# Mutating a minibinder against a DUF192 domain-containing protein

The target was a DUF192 domain-containing protein from Alphaproteobacteria, possibly a single domain of a longer chain. Its binding site consisted mostly of loops, with smaller contributions from helices and strands. All the structures and binding effects described here were computed, and none was measured.

Target sequence: MKPAIKHLGFAALALIAGCSPGAADAGTKTAAEAAAPAVHPVSGLQIVPVTVTGTSGRHVFRSELARTSAEQAKGLMFRTELGDEEGMIFLRNPPDMATFWMRNTVIPLDIIFVGLDRRVMNIAANAVPYDETPLPAAGPTLAVLEINGGLAARLGIKPGDKVEW

The binder had 80 residues, with an N-terminal loop leading into three helices.

Starting binder sequence: NEMDTSGLTAQEYFNLFLKGLDVIAANMAADGMNDEIEDTLEASLEELIEDALEKGRFDDEDEARFRAQFEVAKARILAQ

Structure prediction before any mutation:
Amino acid sequence: MKPAIKHLGFAALALIAGCSPGAADAGTKTAAEAAAPAVHPVSGLQIVPVTVTGTSGRHVFRSELARTSAEQAKGLMFRTELGDEEGMIFLRNPPDMATFWMRNTVIPLDIIFVGLDRRVMNIAANAVPYDETPLPAAGPTLAVLEINGGLAARLGIKPGDKVEW
Amino acid sequence: NEMDTSGLTAQEYFNLFLKGLDVIAANMAADGMNDEIEDTLEASLEELIEDALEKGRFDDEDEARFRAQFEVAKARILAQ
């Protein structure tokens, strides 16, 4: 059994409200945030957790973060694999009437439009690979979350659910 | 992934919106939300018009024309 002497570095980060010595486990969230800003190996985009919470429960997606126009236009084009705990979040700043499509997209997706209240507004469910039919938001959009097609229905994600990132 | 609309005429942009209304309504019907379809379509139009006027995508003649086109599309969608 190895002696676990290695807590000194994390004690310096006990700045959390309450800053008590017991914050070592509260520091796990802080340490995780500091230790590994993950970058996706295919896109080079930062990966962030996106949490959807509703009557069906709480669902977390490790999501590539698309910010620039070029990143959002590329999206998941040509991606052949996406895990059921993975996604892509498209941040709209300023918010706008987002229009999405499946051009050059080889896997089916659920396209989840998040309104100004940070809740699911509408879902383009099971969007068909390569289909260039426009898929619009139902109103001003703060973010769009793309996940595997059919997954929203399987998990019970629906309009009104809260989305956090 | 995001669709680039920056090169579209006002009418082409509105035609995309109308096509999207069919998708929105179909998805809402599949989810059993038929009672909310009309209000959702109307709210979507008002947000589109406001945004497009602010960004100079539409002028006042465009707004009047597209509101009339919306009423035709809405009636068709609600009849299905």
């Amino acid at each position: 059994m190895k002696p676990a002497i290695k807590h000194l570095g994390f004690a310096a980060l006990a700045l959390i409200a309450g800053c008590s010595p017991g914050a070592a486990d509260a520091g796990t969230k802080t340490a995780a945030e500091a230790a590994a800003p993950a970058v996706h190996p295919v896109s080079g985009l930062q990966i962030v957790p996106v949490t959807v919470t509703g009557t069906s429960g709480r669902h977390v997606f490790r999501s590539e973060l698309a910010r620039t126009s070029a990143e959002q236009a590329k999206g998941l084009m040509f991606r052949t694999e996406l895990g059921d705990e993975e996604g892509m979040i498209f941040l709209r700043n300023p918010p706008d009437m987002a229009t999405f499509w499946m051009r050059n997209t080889v896997i089916p997706l659920d396209i989840i439009f998040v309104g100004l209240d940070r809740r699911v507004m509408n879902i383009a469910a099971n969007a068909v690979p390569y289909d260039e039919t426009p898929l619009p938001a139902a109103g001003p959009t703060l973010a769009v979350l793309e996940i595997n097609g059919g997954l929203a229905a399987r998990l019970g994600i629906k309009p009104g659910d809260k989305v956090e990132w | 992934n995001e669709m680039d609309t920056s090169g579209l005429t006002a009418q082409e942009y509105f035609n995309l919106f109308l096509k999207g209304l069919d998708v929105i309504a179909a998805n809402m019907a599949a989810d059993g939300m038929n009672d909310e379809i009309e209000d959702t379509l109307e709210a979507s139009l008002e947000e589109l018009i406001e945004d497009a006027l602010e960004k100079g995508r539409f002028d006042d003649e465009d707004e009047a024309r597209f509101r009339a086109q919306f009423e035709v599309a809405k009636a068709r969608i609600l009849a299905q």

In the starting model, binder N1, E2 and M3 made backbone-to-backbone hydrogen bonds with target W101, Q72 and T99, respectively. The binder's first helix lay against target P134, P136 and A138 and hydrogen-bonded to I123, while its second helix met target A138 and P140.

## Trial 1: A64K

Binder A64, in the third helix, had no lasting contact with the target. The binding prediction for A64K was no change. The lysine found no steady partner either, so this position probably lay too far from the interface to matter. The starting design remained the current lead.

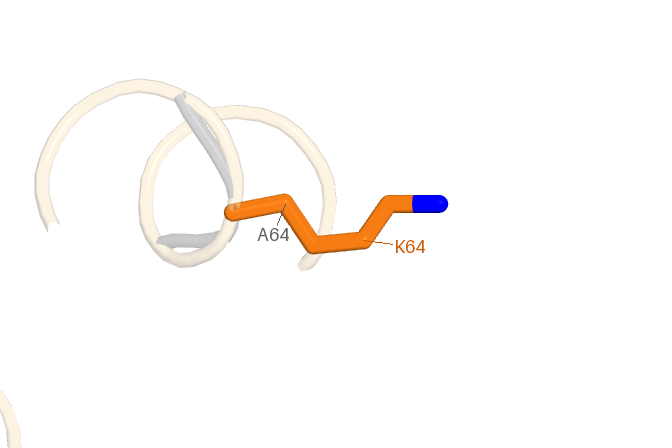
Close-up of A64K, with the old side chain gray and the new one orange; target residues, blue in the close-ups, are too distant to appear here. Throughout, dashed lines are the polar contacts of just the one model drawn; the text goes by what most predictions agree on, which may be fewer bonds.

## Trial 2: N1M

Binder N1 rested against target K74 and M77 and hydrogen-bonded to T105, while its backbone bonded to target W101 and E146. With N1M in place, predicted binding was weaker than for the current lead. The methionine could not be placed reliably, so I could only infer that this polar niche preferred a short amide to a longer hydrophobic chain. N1 stayed.

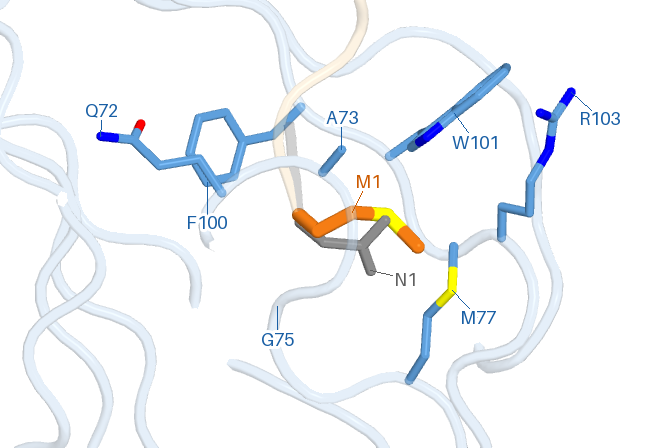
N1M among target Q72, A73, G75, M77, F100, W101 and R103.

## Trial 3: E2Y

Binder E2 lay against target Q72, R92 and F100, forming a salt bridge with R92 but also sitting near the negative charge of target D96. Carrying E2Y, the binder was predicted to form a stronger interaction than the current lead did.

The tyrosine kept the backbone bond and the existing packing, reached target A98, and hydrogen-bonded to both R92 and D96. Next door, binder N1 added contacts with target A73 and W101. A neutral hydroxyl can donate and accept hydrogen bonds, which likely suited this pair of opposite charges, while the ring offered a broad packing surface. E2Y was carried forward.

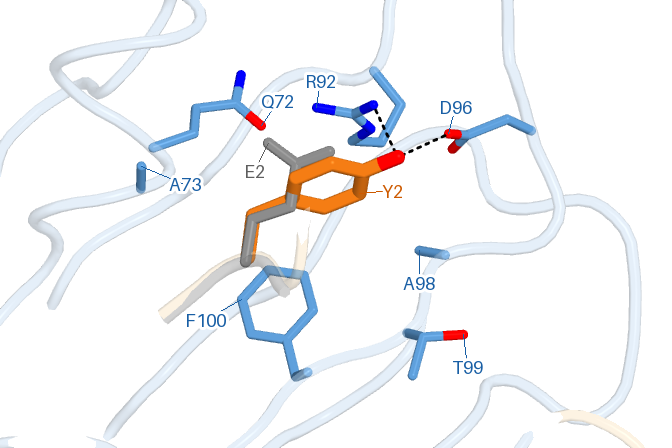
E2Y with nearby target residues, including Q72, R92, D96, A98 and F100.

## Trial 4: G20E

Binder G20, in the first helix, only grazed target P136. In the prediction, G20E seemed to hurt binding severely. The glutamate had no dependable placement, leaving no contacts to interpret. My inference was that the helix passed so close to the target loop here that a side chain could not fit without disturbing the interface. The glycine was kept.

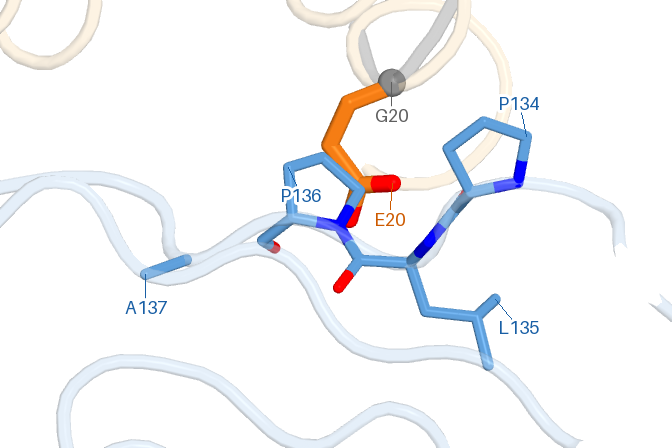
G20E laid onto the earlier design's pose, beside target P134, L135, P136 and A137.

## Trial 5: Y2R

Binder Y2 bridged target R92 and D96 through hydrogen bonds and nestled against Q72, A98 and F100. The Y2R variant's predicted affinity sank below that of the current lead. Where the arginine would sit was uncertain. It might in principle have paired with target D96, but it would also have brought positive charge toward R92 and given up the aromatic ring. The mutation was dropped.

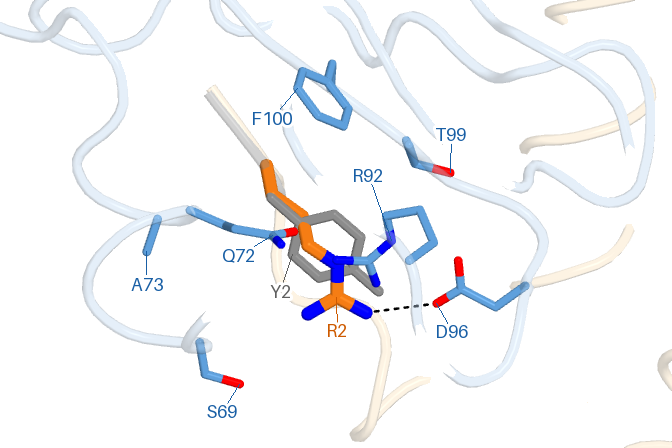
Y2R with target S69, Q72, A73, R92, D96, T99 and F100.

## Trial 6: Y2I

Y2I put a branched aliphatic side chain where the binder's tyrosine met target Q72, R92, D96, A98 and F100. The computed result was a loss of binding. Isoleucine preserved the backbone bond to Q72 and still touched Q72, R92 and F100, but it missed A98 and could not hydrogen-bond to R92 or D96. Hydrophobic packing alone apparently fell short of what tyrosine supplied, and Y2 stayed.

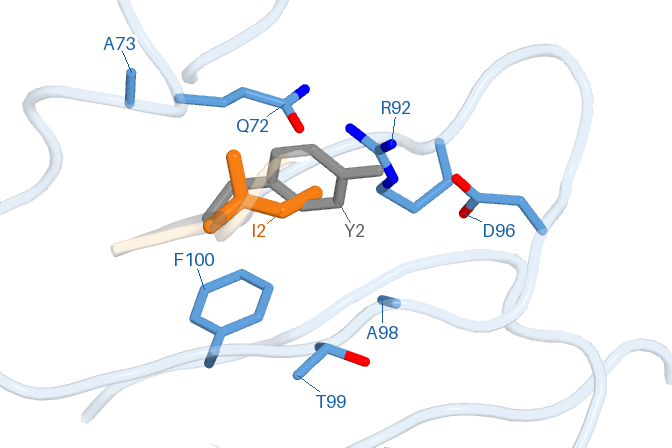
Y2I facing target residues that include Q72, R92, D96, A98 and F100.

## Trial 7: Y2K

Y2K exchanged the same binder tyrosine, with its bonds to target R92 and D96, for a long, flexible amine. With lysine in place, modelled binding was weaker than for the current lead. The lysine reached all of tyrosine's packing partners, including target A98, but lacked the side-chain hydrogen bonds and put a positive charge near R92. Reach alone therefore seemed insufficient, and the tyrosine was retained.

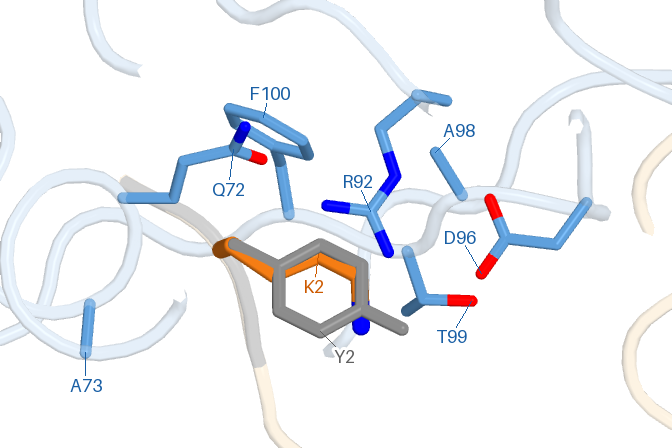
Y2K alongside target Q72, A73, R92, D96, A98, T99 and F100.

## Trial 8: K55F

Binder K55, in the second helix, hydrogen-bonded to the backbone of target P95. Carrying K55F, the binder was expected to hold the target less tightly than the current lead did. Phenylalanine has no side-chain donor for a backbone carbonyl, and its ring settled against nothing on the target. Losing a polar contact without compensation was the likely cost. K55 stayed.

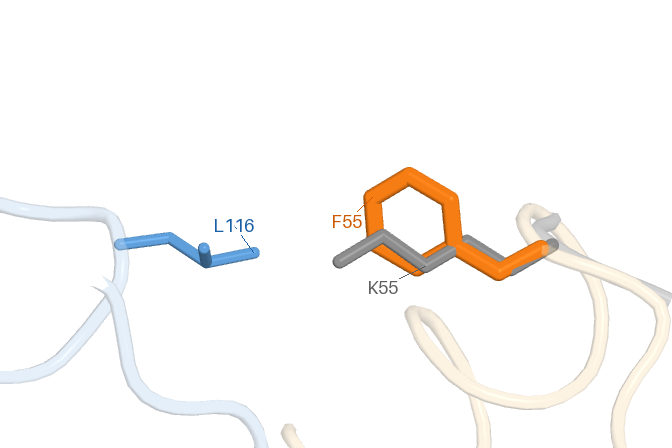
K55F with target L116, the old binder laid onto the new pose.

## Trial 9: N1W

In the current lead, binder N1 was tucked against target A73, K74 and M77, within a hydrogen-bond network that included target W101, R103 and E146. N1W appeared to harm predicted binding. The model gave no trustworthy position for the tryptophan. As with methionine, a larger and less polar residue probably could not satisfy this niche, and the asparagine was kept.

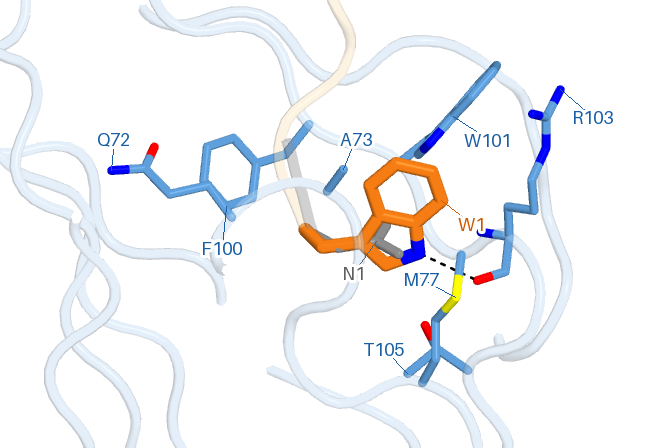
N1W amid target Q72, A73, M77, F100, W101, R103 and T105.

## Trial 10: D51P

Binder D51, in the second helix, made only glancing contact with target M97. The D51P variant's computed affinity fell below that of the current lead. Proline made no persistent target contact, and the hydrogen bond from binder S44 to the backbone of target A138 disappeared. Because proline lacks the amide hydrogen that a helix relies on, I suspected local distortion of the binder. The mutation was set aside.

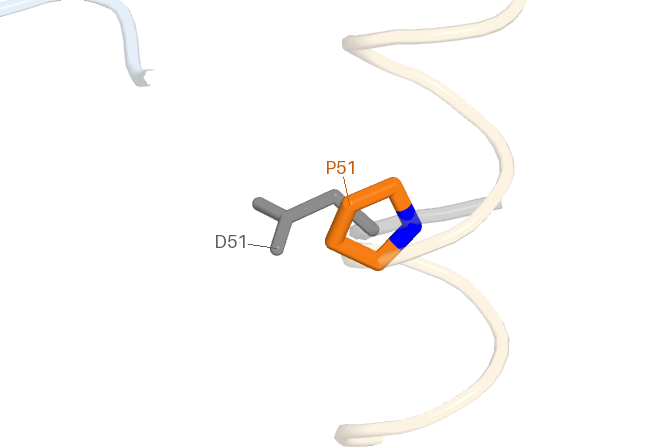
D51P, the old binder laid onto the new pose, with no target residue near enough to draw.

## Trial 11: D31Y

Binder D31 sat in the first helix without a regular partner on the target. The prediction for D31Y was a gain in binding. The tyrosine leaned against target K158 and P159, and elsewhere binder K19 picked up target P134. An aromatic ring pairs well with proline and with the aliphatic stem of lysine, so it probably extended the interface onto surface that aspartate could not use. D31Y joined E2Y in the current lead.

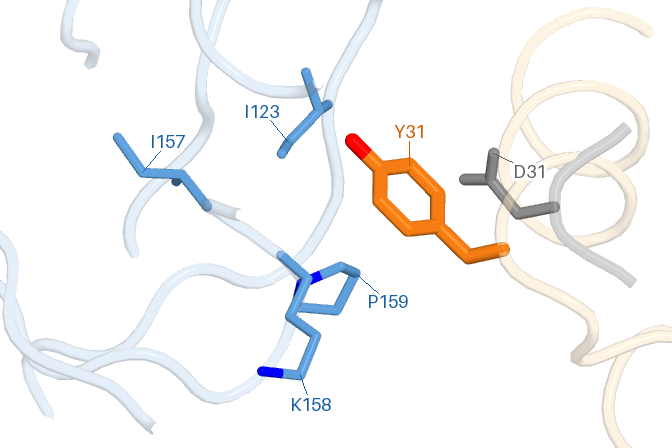
D31Y next to target I123, I157, K158 and P159.

## Trial 12: I24M

Binder I24, also in the first helix, rested on target A138. With I24M in place, predicted binding was much stronger than for the current lead. Methionine kept A138 and extended to M121 and N122 on a target strand.

Contacts shifted elsewhere too. Binder M3, T5 and Y13 gained packing against target F100, T99 and M97, respectively, while binder K19, V23 and S44 lost their contacts with target P134, L135 and A138. The longer, unbranched side chain probably filled the space better and let the binder reseat, though I could not separate the local effect from the wider one. I24M was carried forward.

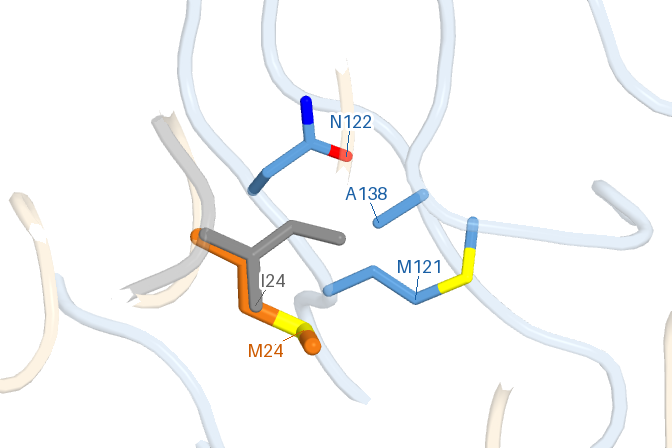
I24M against target M121, N122 and A138, the old binder laid onto the new pose.

## Trial 13: T5I

Binder T5, in the N-terminal loop, now touched target T99. Carrying T5I, the binder formed a modelled interaction about as strong as that of the current lead. Isoleucine met the same target residue. Both side chains are beta-branched, which suggested that shape sufficed here and the hydroxyl added little. T5 was retained.

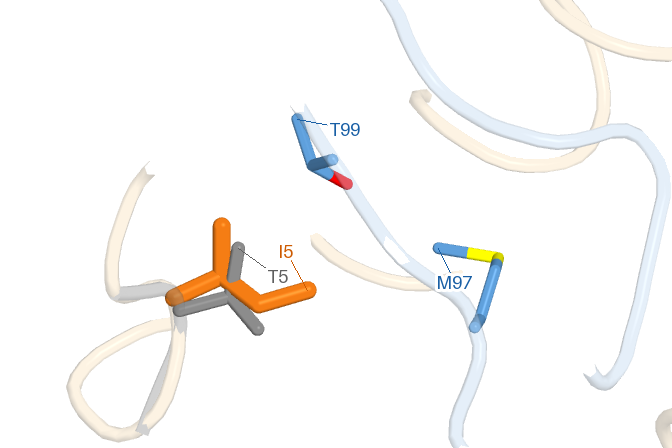
T5I near target M97 and T99.

## Trial 14: E47L

Binder E47, in the second helix, lay against target P140. E47L seemed not to matter for predicted binding. Leucine covered the same proline, presumably doing what the glutamate's methylene groups had already done, with little role for the charge. The current lead was unchanged.

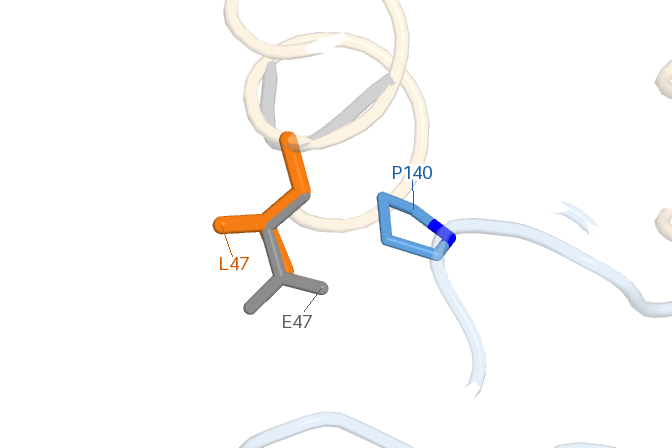
E47L beside target P140.

## Trial 15: G20N

Binder G20 now skimmed target N122, P136, A137 and A138. The G20N variant's expected affinity dropped far below that of the current lead.

The asparagine pressed against target P136 and A137 and hydrogen-bonded to their backbones, and binder Y31 gained contact with target P159. However, binder F17, K19 and M24 lost their packing against target G139, P136 and M121, respectively. The side chain probably propped the helix away from the target, costing more than the new bonds returned. The same crowding would account for G20E. Glycine stayed.

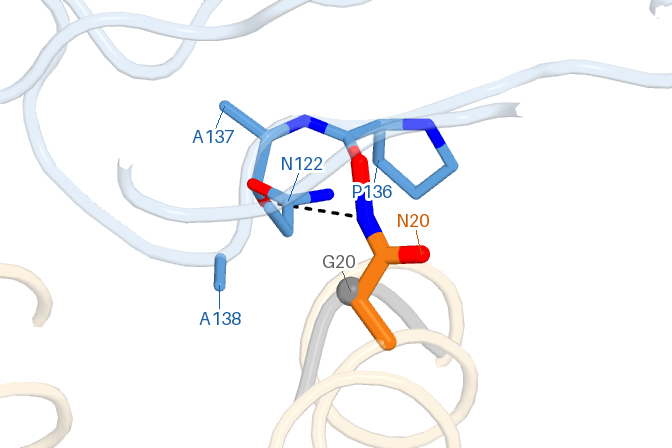
G20N with target N122, P136, A137 and A138.

## Trial 16: D51F

In the current lead, binder D51 rested against target P140. The computed verdict on D51F was no change in binding. The ring kept P140 and added target P95 and D96, but binder K55 lost its hydrogen bond to the P95 backbone. These effects may have cancelled, consistent with the predicted cost of K55F. The mutation was not adopted.

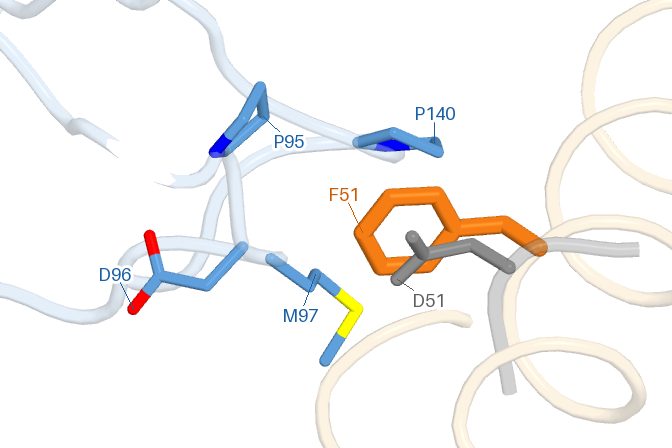
D51F among target P95, D96, M97 and P140.

## The final design

The best design was E2Y+I24M+D31Y. It was predicted to bind far better than the starting design, and its interface was modelled with confidence.

Final binder sequence: NYMDTSGLTAQEYFNLFLKGLDVMAANMAAYGMNDEIEDTLEASLEELIEDALEKGRFDDEDEARFRAQFEVAKARILAQ

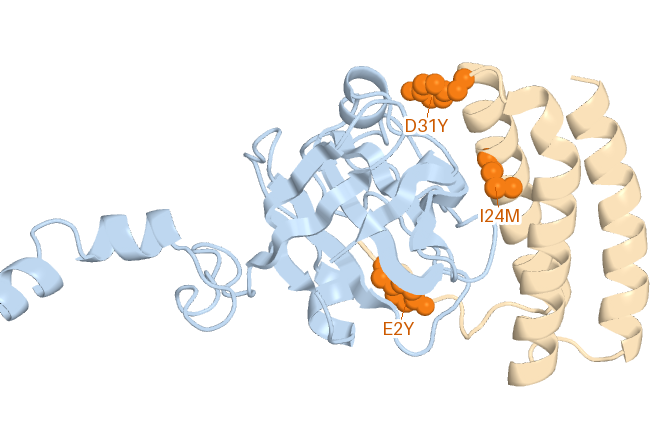
The whole final complex, with the target pale blue, the binder pale orange and the side chains of E2Y+I24M+D31Y as orange spheres.

## What this target wants from a binder

The predictions favored an N-terminal loop whose first three residues bonded through their backbone to target W101, Q72 and T99. Binder position 1 did best with a small polar asparagine, and position 2 with a tyrosine that could pack against target F100 while bridging R92 and D96. Binder M3, never varied, lay against target W101 and P134.

Along the first helix, they favored glycine at position 20 for a close approach to the target's P136 loop, a flexible methionine at 24 reaching target M121 and N122, and an aromatic ring at 31, which ended up against target G156 and K158. On the second helix, lysine at 55 supplied a hydrogen bond to the target P95 backbone. Binder positions 5, 47 and 64 tolerated the replacements tried, as 51 did phenylalanine, without predicted benefit.

The changes to avoid were large hydrophobic residues at binder position 1, positive or purely aliphatic side chains at 2, proline at 51 and phenylalanine at 55. Above all, the predictions favored leaving position 20 as glycine, since even a side chain that made new hydrogen bonds there carried a heavy cost.